The target is the NifU-like protein from Methyloligella halotolerans, and the binder is a 63-residue minibinder.

Target sequence: MTLQENIYSQRILRLASDIPRCERLTAPQASATAHSKLCGSTISVDLSMDGDVVTDYGQEVKACLLGQSSASIMGREIIGSTASELRAIAEVMRKMLKEDGPVPTGKWEDLAALQPVKDYRARQPSTLLVFDAVEDAISQIEAKRETNPTPAPAS

Starting binder sequence: SNKLMDKFIKIFLKIYKALSKIIEKIFSKSGNEEKYEKAQLKLDYIMSEFFQIFVKIIKKIEQ

Co-folded model of the target and the binder:
Amino acid sequence: MTLQENIYSQRILRLASDIPRCERLTAPQASATAHSKLCGSTISVDLSMDGDVVTDYGQEVKACLLGQSSASIMGREIIGSTASELRAIAEVMRKMLKEDGPVPTGKWEDLAALQPVKDYRARQPSTLLVFDAVEDAISQIEAKRETNPTPAPAS
Amino acid sequence: SNKLMDKFIKIFLKIYKALSKIIEKIFSKSGNEEKYEKAQLKLDYIMSEFFQIFVKIIKKIEQ
């Protein structure tokens, strides 16, 4: 099998053809950008949370098809996800790609389509960008809360 | 289902694989893995940009 036959599939391209939430938020609680020097890919994310739960998300995806595919799944699943869940899936993806770890399950199971990237080190950074950016945005929000505790929710 | 998008994806994937094989043939891993890898990454960048251009066109047609 060629490299492209082993990594790229109709499933991967289908995910990349329908990247949700590809617009910036007007007033996000945090924004973060992850960049890969190796391939020049960049993903920017905008994030808003209520407590530990993501309530709004936007992204700008300038990445290879693998990065587009992981961003597609992130955009589909991130609303209603918790900060701890998002950190957990980022770690699962890093282990799957870098340490031959198990594939994701549950609502994240479509990320298993990216498992073949474990054999192509040069493509791993682009595949992981969206997770890096989301974790950065979460950390920014949490840091703001430690210095400025969140007021009681308006309703 | 989206028959136009499905046809495009199949054709695009076929072209992508063919171009990647041409790069493999030209560079044939004989000691210059860095040049081979750079060429494949450049192909990935170019093809990824073209993919999104055509996806946007197809979605406009299907509106």
């Amino acid at each position: 099998m060629t490299l492209q036959e082993n990594i790229y599939s109709q499933r991967i391209l289908r995910l990349a053809s329908d990247i949700p939430r590809c617009e910036r938020l007007t007033a996000p609680q945090a924004s973060a950008t992850a960049h890969s020097k190796l391939c020049g890919s960049t993903i920017s994310v905008d994030l808003s949370m209520d407590g530990d739960v993501v309530t709004d998300y936007g992204q700008e995806v300038k990445a290879c098809l693998l990065g587009q595919s992981s961003a597609s799944i992130m955009g589909r699943e991130i609303i209603g996800s918790t900060a701890s869940e998002l950190r957990a899936i980022a770690e699962v993806m890093r282990k799957m790609l870098k340490e031959d770890g198990p594939v994701p399950t549950g609502k994240w199971e479509d990320l298993a389509a990216l498992q073949p990237v474990k054999d192509y080190r040069a493509r791993q950074p682009s595949t992981l960008l969206v997770f890096d950016a989301v974790e950065d945005a979460i950390s920014q929000i949490e840091a703001k809360r430690e210095t400025n505790p969140t007021p009681a929710p308006a309703s | 289902s989206n028959k136009l998008m499905d046809k495009f994806i199949k054709i695009f994937l076929k072209i992508y694989k063919a171009l990647s094989k041409i790069i493999e043939k030209i560079f044939s891993k004989s000691g210059n893995e860095e040049k081979y890898e750079k060429a494949q990454l450049k192909l990935d960048y170019i093809m990824s940009e073209f993919f999104q251009i055509f996806v946007k066109i197809i979605k406009k047609i299907e509106q």

Structures and outcomes here are all computed, so "better" and "worse" refer to predicted interface scores, not to measured affinities.

The first mutant carries one substitution in the binder's second helix, tyrosine 45 to methionine. It scores above the baseline, which at this point is the starting design. Tyr45 only grazes the target's Cys39, whereas Met45 rests against Cys39, Ala63 and Cys64. A likely reason is that methionine's flexible, nonpolar chain suits this small, mostly nonpolar patch. Met45 is kept, and this mutant becomes the baseline.

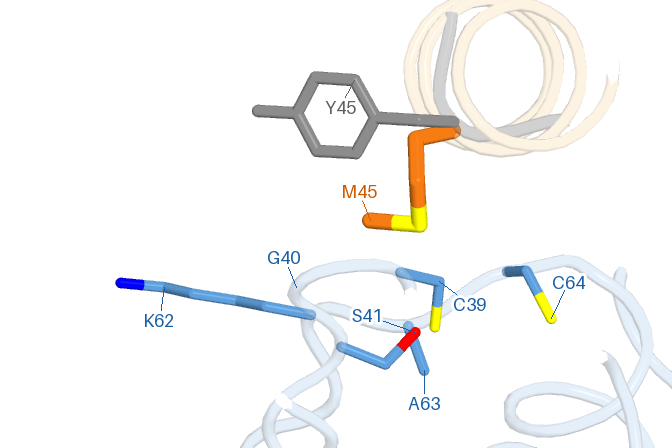
Close-up of tyrosine 45 to methionine, with the old side chain gray, the new one orange and the target's residues, including Cys39, Ala63 and Cys64, blue. In every panel, a dashed line is a polar contact in that particular model; the discussion ignores those that don't recur across predictions.

Next comes aspartate 44 to tryptophan, also in helix 2. This substitution is expected to hurt. Asp44 hydrogen-bonds to the target's Gln4 and forms a salt bridge with its Arg123. Trp44 gives up both and lies against Tyr8, Cys64, Leu66 and Arg123 instead, while the binder's Tyr16 and Ser20 lose their contact with Gln4. The new contact area probably does not repay the lost negative charge beside Arg123. The baseline stays as it was.

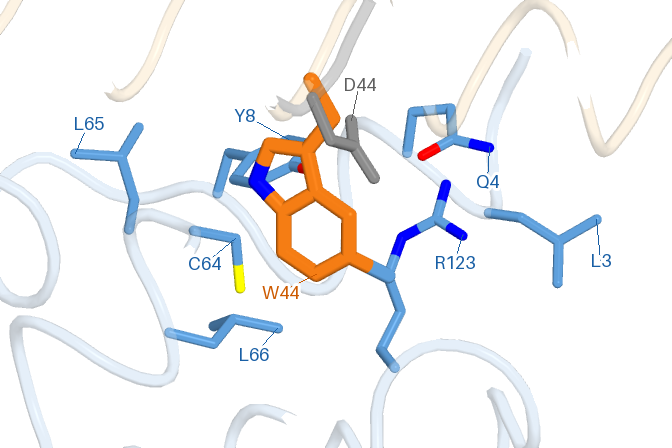
Close-up of aspartate 44 to tryptophan, with target residues including Gln4, Tyr8, Cys64 and Arg123.

The next mutant combines four substitutions: methionine 5 to isoleucine and glutamate 24 to valine in helix 1, and serine 48 to leucine and phenylalanine 51 to tyrosine in helix 2. It scores far below the baseline. Ser48 touches the target's Cys64, and hydrogen-bonds to the backbone of Leu65 through its side chain and to Gln68 through its own backbone. Leu48 keeps only nonpolar contact, with Cys64 and Leu65. Tyr51 gains a hydrogen bond to the backbone of the target's Leu13 but leaves Ala16. Ile5 merely brushes Arg14 and Ser17, and residue 24 hardly meets the target either way. Leucine cannot replace serine's side-chain hydrogen bond, which may contribute, but four changes together leave the blame unassigned. The baseline is unchanged.

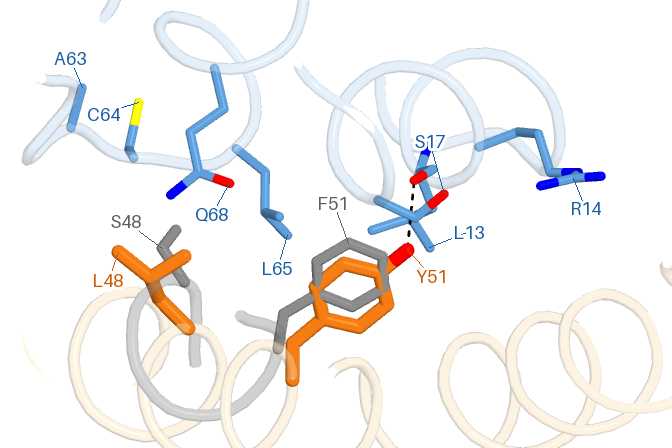
Close-up of phenylalanine 51 to tyrosine and serine 48 to leucine, with target residues including Leu13, Ser17, Cys64, Leu65 and Gln68.

Another group of four follows: aspartate 6 to glutamate, phenylalanine 12 to leucine and glutamate 24 to lysine in helix 1, with glutamate 37 to lysine in helix 2. Together they make a poorer predicted binder. Glu6 retains the salt bridge to the target's Arg14. Leu12 only skims the target's Leu13, where Phe12 rests firmly against it. Lys24 reaches Leu3, while Lys37 loses the salt bridge to Arg123 and has no lasting contact with the target. Leucine is smaller than phenylalanine, which may explain the weaker contact at 12, though the group does not show which change matters. The baseline carries on unaltered.

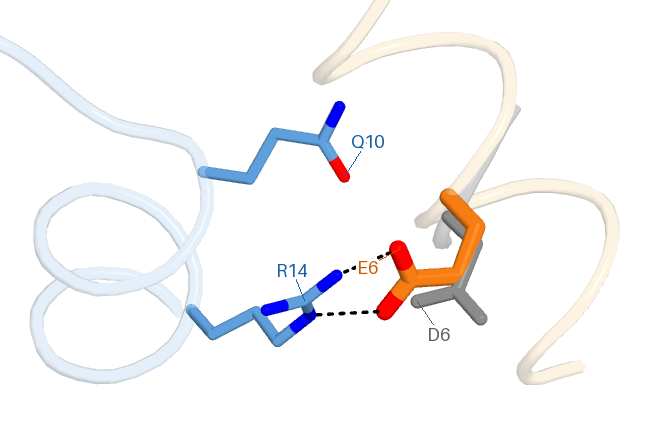
Close-up of aspartate 6 to glutamate, with the target's Gln10 and Arg14.

The following mutant also has four substitutions: isoleucine 9 to phenylalanine, lysine 17 to alanine and serine 20 to arginine in helix 1, and serine 48 to glycine in helix 2. It scores above the baseline. Phe9 keeps Ile9's contacts with the target's Gln10, Leu13 and Arg14 and adds Ser17. Ala17 keeps Gln4 but drops Glu5. Arg20 holds the hydrogen bond to Gln4 and reaches Leu3, though it lies near the like-charged Arg123. Gly48 loses its side-chain contacts but keeps the backbone hydrogen bond to Gln68, and the binder's Met45 now also touches Gly40 and Ser41. The larger aromatic ring at 9 plausibly helps, but the gain belongs to the group. All four substitutions are kept, and with Met45 they form the new baseline.

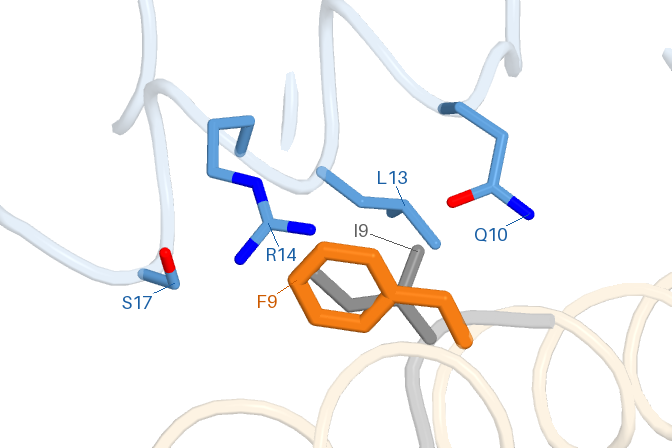
Close-up of isoleucine 9 to phenylalanine, with the target's Gln10, Leu13, Arg14 and Ser17.

On this baseline, the next mutant changes phenylalanine 12 to leucine in helix 1, and glutamate 37 to methionine, glutamine 40 to leucine and leucine 41 to lysine in helix 2. It is a far poorer predicted binder. The whole binder shifts on the target. Leu41 rests against the target's Leu38, Cys39, Ala122 and Arg123, whereas Lys41 meets Gly40, Ser41 and Ala63. Met37 gains nonpolar contacts but loses Glu37's salt bridge to Arg123, and Leu12 again barely reaches the target's Leu13. A positive charge at 41 seems a poor match for a largely nonpolar site near Arg123, but the shift and the grouping prevent a firm verdict. The baseline is retained.

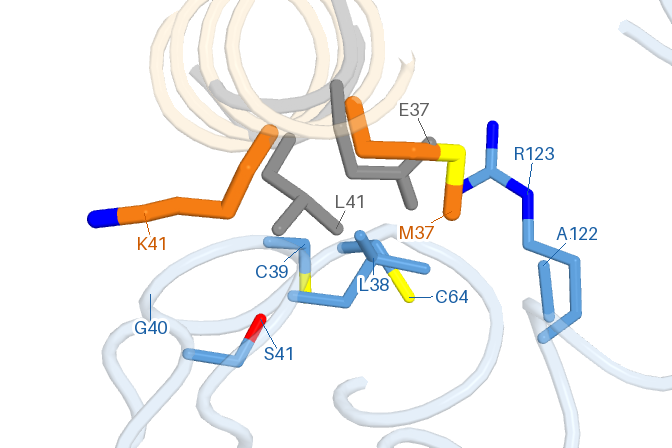
Close-up of leucine 41 to lysine and glutamate 37 to methionine, the old binder laid onto the new pose, with target residues including Leu38, Cys39, Ala122 and Arg123.

Four helix 2 substitutions come next: glutamate 37 to isoleucine, glutamine 40 to tryptophan, glycine 48 to asparagine and glutamate 49 to glutamine. The mutant scores below the baseline. Ile37 still touches the target's Ala122 but has no salt bridge to Arg123. Trp40 finds new contacts with Ile7, Tyr120 and Arg123. Asn48 exchanges glycine's backbone hydrogen bond to Gln68 for one from its side chain, and touches Leu65. Elsewhere, the binder's Tyr16 and Ala17 lose contact with Gln4. The contacts show gains and losses but do not settle the cause. Nothing is carried forward.

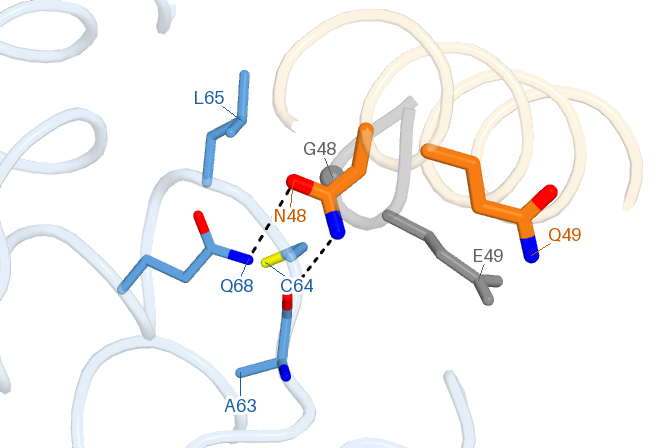
Close-up of glycine 48 to asparagine and glutamate 49 to glutamine, with the target's Ala63, Cys64, Leu65 and Gln68.

Glutamate 37 to lysine is now made alone. It scores about level with the baseline. Glu37 touches the target's Ala122 and pairs with Arg123; Lys37 does neither, while the binder's Tyr16 gains a hydrogen bond to Tyr8. That the score holds suggests this salt bridge is worth little here, perhaps because it is exposed to water. Glu37 stays in the baseline.

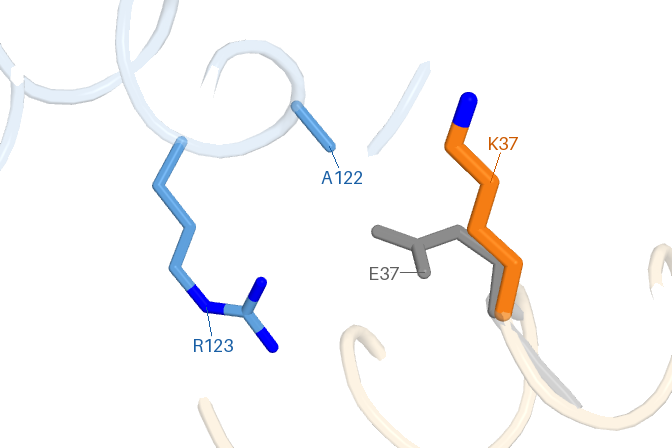
Close-up of glutamate 37 to lysine, with the target's Ala122 and Arg123.

Another mutant changes phenylalanine 9 to serine, leucine 13 to valine and tyrosine 16 to leucine in helix 1, plus phenylalanine 51 to valine in helix 2. Its score falls far below the baseline. Ser9 keeps only the target's Leu13 out of Phe9's four contacts. Val51 keeps Leu13 and Leu65 but loses Ala16 and Ser17. Leu16 no longer reaches Leu65, and Val13 has only glancing contacts. Every new side chain is smaller than the old, so lost nonpolar coverage is a reasonable explanation for the group. The baseline does not move.

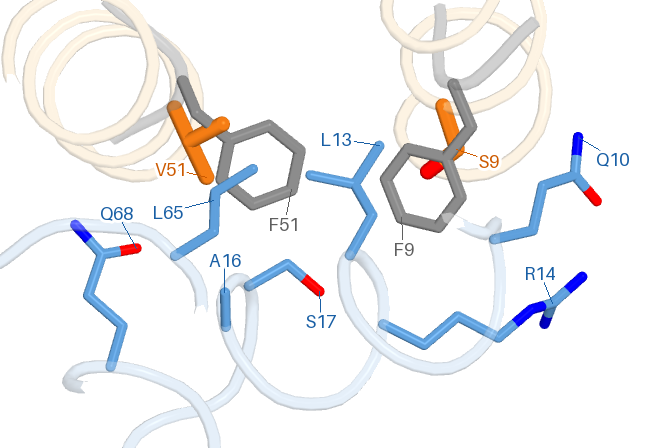
Close-up of phenylalanine 51 to valine and phenylalanine 9 to serine, with target residues including Leu13, Ala16, Ser17 and Leu65.

The next four substitutions are asparagine 2 to threonine, in the loop before helix 1, and lysine 10 to leucine, tyrosine 16 to arginine and arginine 20 to glutamine within that helix. This mutant and the baseline are nearly tied. Arg16 keeps contact with the target's Gln4 and Tyr8 but leaves Leu65 and comes near Arg123. Gln20 loses Arg20's contacts with Leu3 and Gln4, and also its closeness to Arg123. Positions 2 and 10 have little contact before or after. Relief of like charge at 20 may offset the crowding of charge at 16. The baseline remains in place.

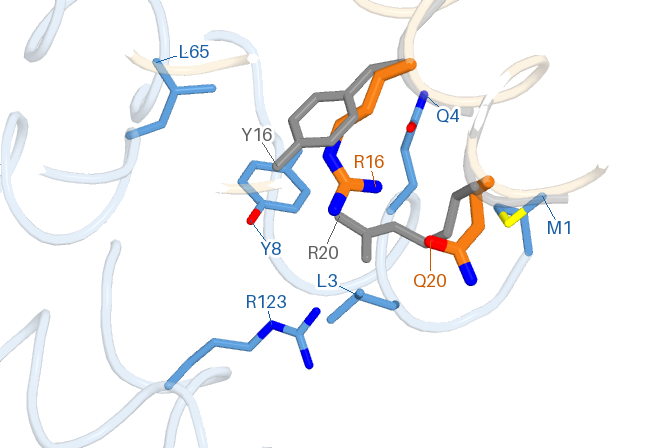
Close-up of tyrosine 16 to arginine and arginine 20 to glutamine, with target residues including Leu3, Gln4, Tyr8, Leu65 and Arg123.

Now lysine 10 to proline and tyrosine 16 to leucine in helix 1 are joined by phenylalanine 51 to arginine and lysine 59 to methionine in helix 2. The mutant is expected to hurt binding badly. The model settles on no reliable arrangement, so new contacts cannot be read. In the baseline, Phe51 covers the target's Leu13, Ala16, Ser17 and Leu65, and Lys59 pairs with Asp18. Proline tends to disrupt helices, and arginine puts a charge where a nonpolar ring sat; either could contribute. The baseline is kept.

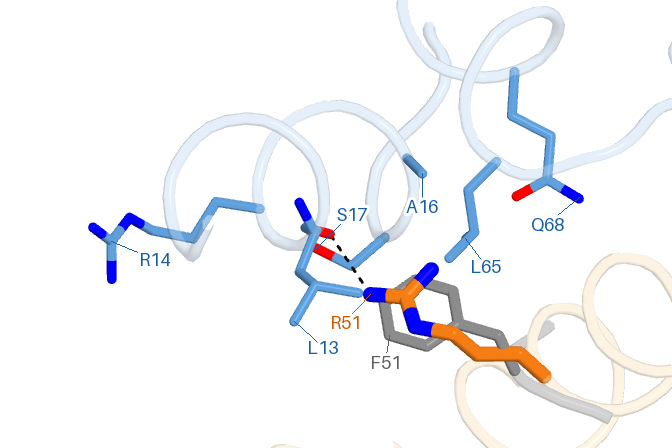
Close-up of phenylalanine 51 to arginine, with target residues including Leu13, Ala16, Ser17 and Leu65.

The next group is aspartate 6 to leucine, lysine 10 to arginine and phenylalanine 12 to aspartate in helix 1, and leucine 41 to glutamate in helix 2. It scores far below the baseline. Leu6 swaps the salt bridge with the target's Arg14 for contact with Leu13. Asp12 loses touch with the target altogether, where Phe12 meets Leu13 and Leu65. Glu41 gains a salt bridge with Arg123 but gives up Leu38 and Ala122, and the binder's Phe9 loses most of its contacts. Charges replacing nonpolar side chains at 12 and 41 are plausible causes, and the new salt bridge does not rescue the group. The baseline stands.

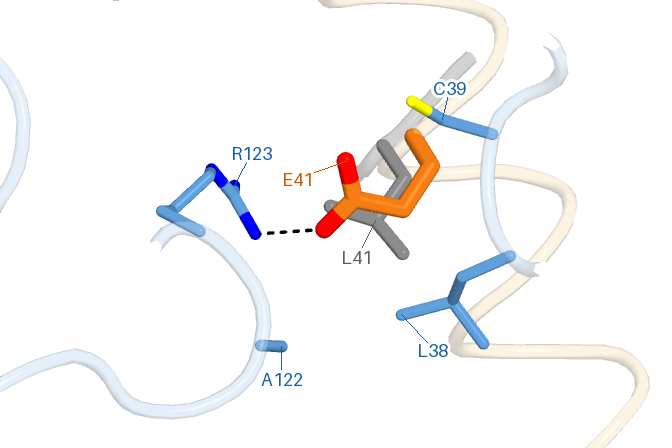
Close-up of leucine 41 to glutamate, with the target's Leu38, Cys39, Ala122 and Arg123.

Aspartate 6 to glutamate returns, this time alone. The score is essentially unchanged. Asp6 forms a salt bridge with the target's Arg14, while Glu6 only grazes Arg14 and Gln10. The negative charge is the same, and its precise pairing seems to matter little. Asp6 remains in the baseline.

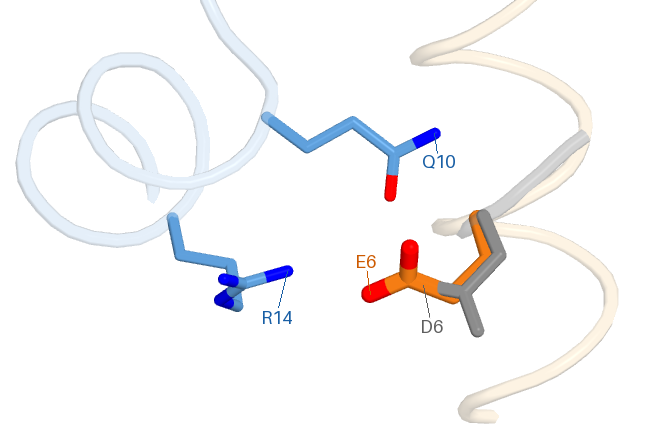
Close-up of aspartate 6 to glutamate, with the target's Gln10 and Arg14.

The next mutant combines phenylalanine 9 to leucine and arginine 20 to valine in helix 1 with glycine 48 to alanine and glutamine 52 to histidine in helix 2. It is a poorer predicted binder. Leu9 keeps the target's Leu13 and Arg14 but loses Gln10 and Ser17. Val20 touches Gln4 without a hydrogen bond. Ala48 gains Cys64 and Leu65 but loses the backbone hydrogen bond to Gln68. His52 has no lasting contact, whereas Gln52 hydrogen-bonds to Gln68 and to the backbone of Ala16. Lost polar contacts are a likely factor, though the group hides each share. The baseline is untouched.

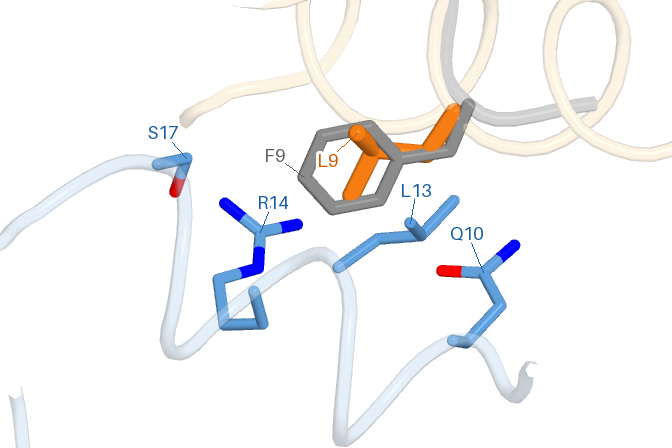
Close-up of phenylalanine 9 to leucine, with the target's Gln10, Leu13, Arg14 and Ser17.

Tyrosine 16 to phenylalanine, in helix 1, is a single substitution. It scores on a par with the baseline. Both rings rest against the target's Gln4, Tyr8 and Leu65. Phenylalanine lacks only the hydroxyl group, which therefore seems to add little here. Tyr16 stays.

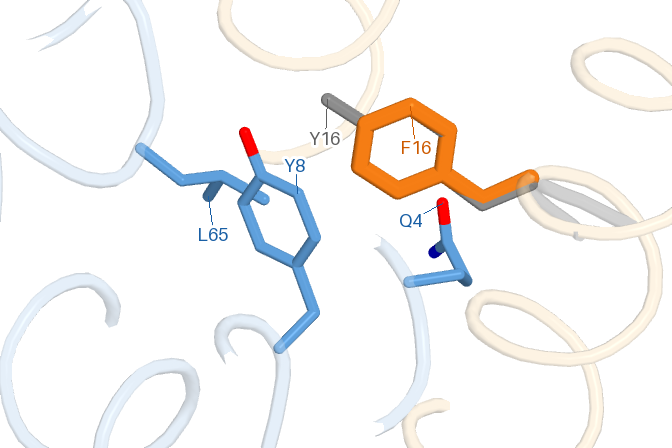
Close-up of tyrosine 16 to phenylalanine, with the target's Gln4, Tyr8 and Leu65.

Lysine 10 to phenylalanine is another single substitution in helix 1. It, too, leaves the score about where it was. Both side chains only skim the target's Gln10, so a large change in chemistry has little to act on. Lys10 stays.

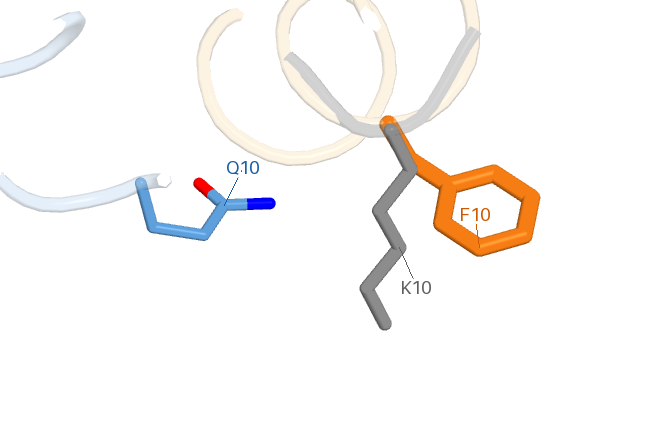
Close-up of lysine 10 to phenylalanine, with the target's Gln10.

Next, leucine 13 to alanine and alanine 17 to serine in helix 1 are combined with leucine 41 to lysine and glutamine 52 to glutamate in helix 2. The mutant is a far poorer predicted binder. Ala13 loses contact with the target's Tyr8 and Leu13. Lys41 gains a hydrogen bond to the backbone of Leu38 but leaves Ala122 and Arg123. Glu52 loses all of Gln52's contacts with Ala16 and Gln68, and Ser17 keeps Gln4. A positive charge near Arg123 may weigh against Lys41, but the changes are not separated. The baseline holds.

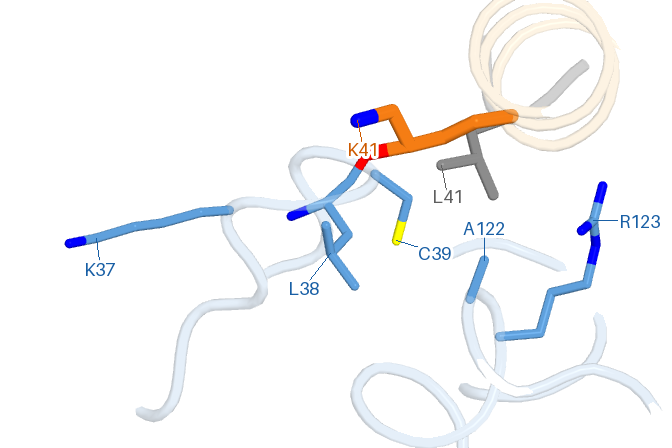
Close-up of leucine 41 to lysine, with target residues including Leu38, Cys39, Ala122 and Arg123.

The next group is asparagine 2 to phenylalanine in the leading loop, and methionine 45 to leucine, glycine 48 to asparagine and valine 55 to isoleucine in helix 2. It scores below the baseline. Leu45 keeps the target's Gly40, Ser41 and Ala63 but loses Cys64. Asn48 gains several contacts, among them a hydrogen bond to the backbone of Ala63, yet the neighboring Gln52 loses its contacts with Gln68. Ile55 still meets Ser17, and Phe2 adds almost nothing. Asparagine's added bulk may disturb Gln52, though this is uncertain. The baseline is not replaced.

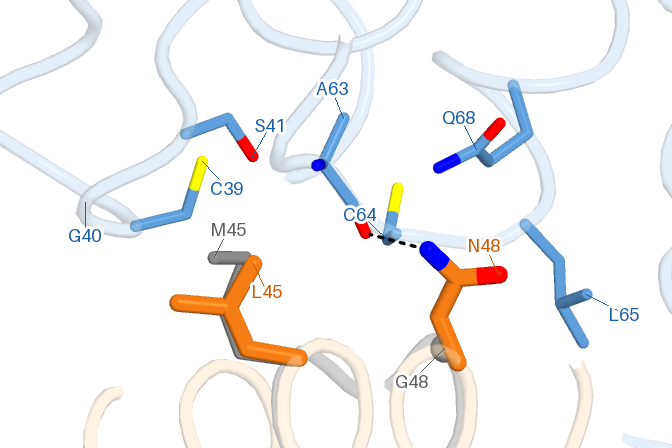
Close-up of methionine 45 to leucine and glycine 48 to asparagine, with target residues including Gly40, Ser41, Ala63, Cys64 and Gln68.

Glutamine 52 to histidine is now tried alone. The substitution is expected to hurt. Gln52 hydrogen-bonds to the target's Gln68 and to the backbone of Ala16; His52 makes no lasting contact, even though the binder's Met45 regains Cys39 and Arg20 touches Gln4. Histidine's differently shaped side chain apparently cannot replace glutamine's polar contacts. Gln52 stays.

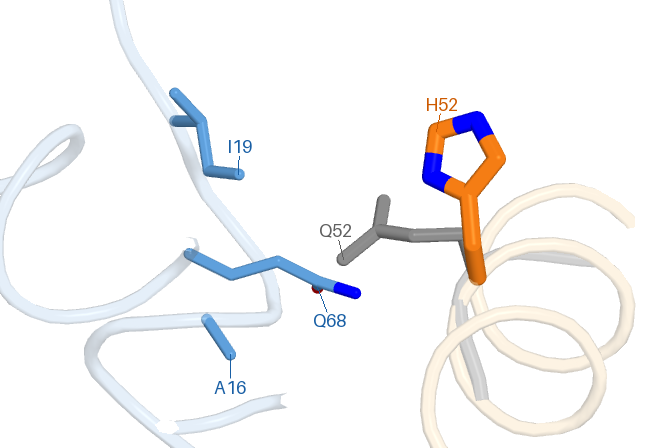
Close-up of glutamine 52 to histidine, with the target's Ala16, Ile19 and Gln68.

The best design overall is therefore the baseline that carries Phe9, Ala17, Arg20, Met45 and Gly48.

Best binder sequence: SNKLMDKFFKIFLKIYAALRKIIEKIFSKSGNEEKYEKAQLKLDMIMGEFFQIFVKIIKKIEQ

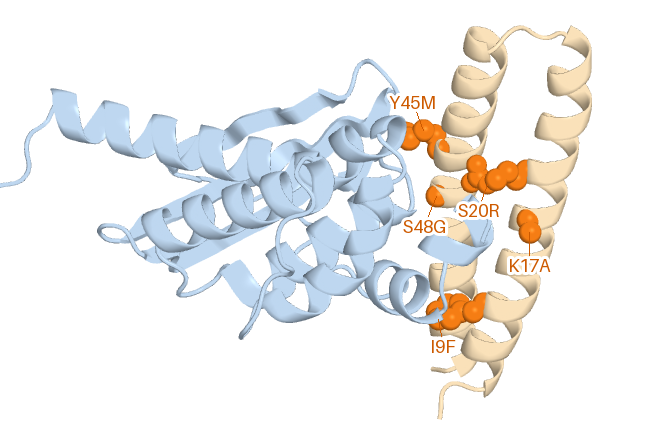
The whole final complex, with the target pale blue, the binder pale orange and the side chains that differ from the start shown as orange spheres.

What does this target want from a binder? The predictions favor two helices that present a nonpolar core with a few well-placed polar contacts. The clearest lessons come from single substitutions. Position 45 favors methionine over tyrosine, against the target's Gly40, Ser41, Ala63 and Cys64. Position 52 favors glutamine over histidine, for its contacts with Ala16 and Gln68. Position 44 favors aspartate over tryptophan, beside Arg123.

Other lessons are more tentative, because the substitutions came in groups. Phenylalanine at 9, 12 and 51 appears to suit the surface around the target's Leu13, with 12 and 51 also reaching Leu65. Every group that replaces one of these three phenylalanines scores lower. Leucine at 41 looks similar: lysine and glutamate there appear only in groups that score far lower. Glycine at 48 arrives with a gain, and the alternatives tried since belong to poorer groups, so a small residue that leaves the backbone hydrogen bond to Gln68 intact is a sensible choice.

Some positions are forgiving. Aspartate or glutamate serves at 6, lysine or phenylalanine at 10, tyrosine or phenylalanine at 16, and glutamate or lysine at 37. Arg20 also looks replaceable, since glutamine there belongs to a group that scores level.

The predictions therefore advise against putting charge at 12, 41 or 51, shrinking the large nonpolar side chains, or giving up the polar contacts of Asp44 and Gln52 for bulk or a new ring. They also caution against counting contacts as if all were equal: the salt bridge at 37 can go at little predicted cost, while the loss of Gln52 is expected to hurt.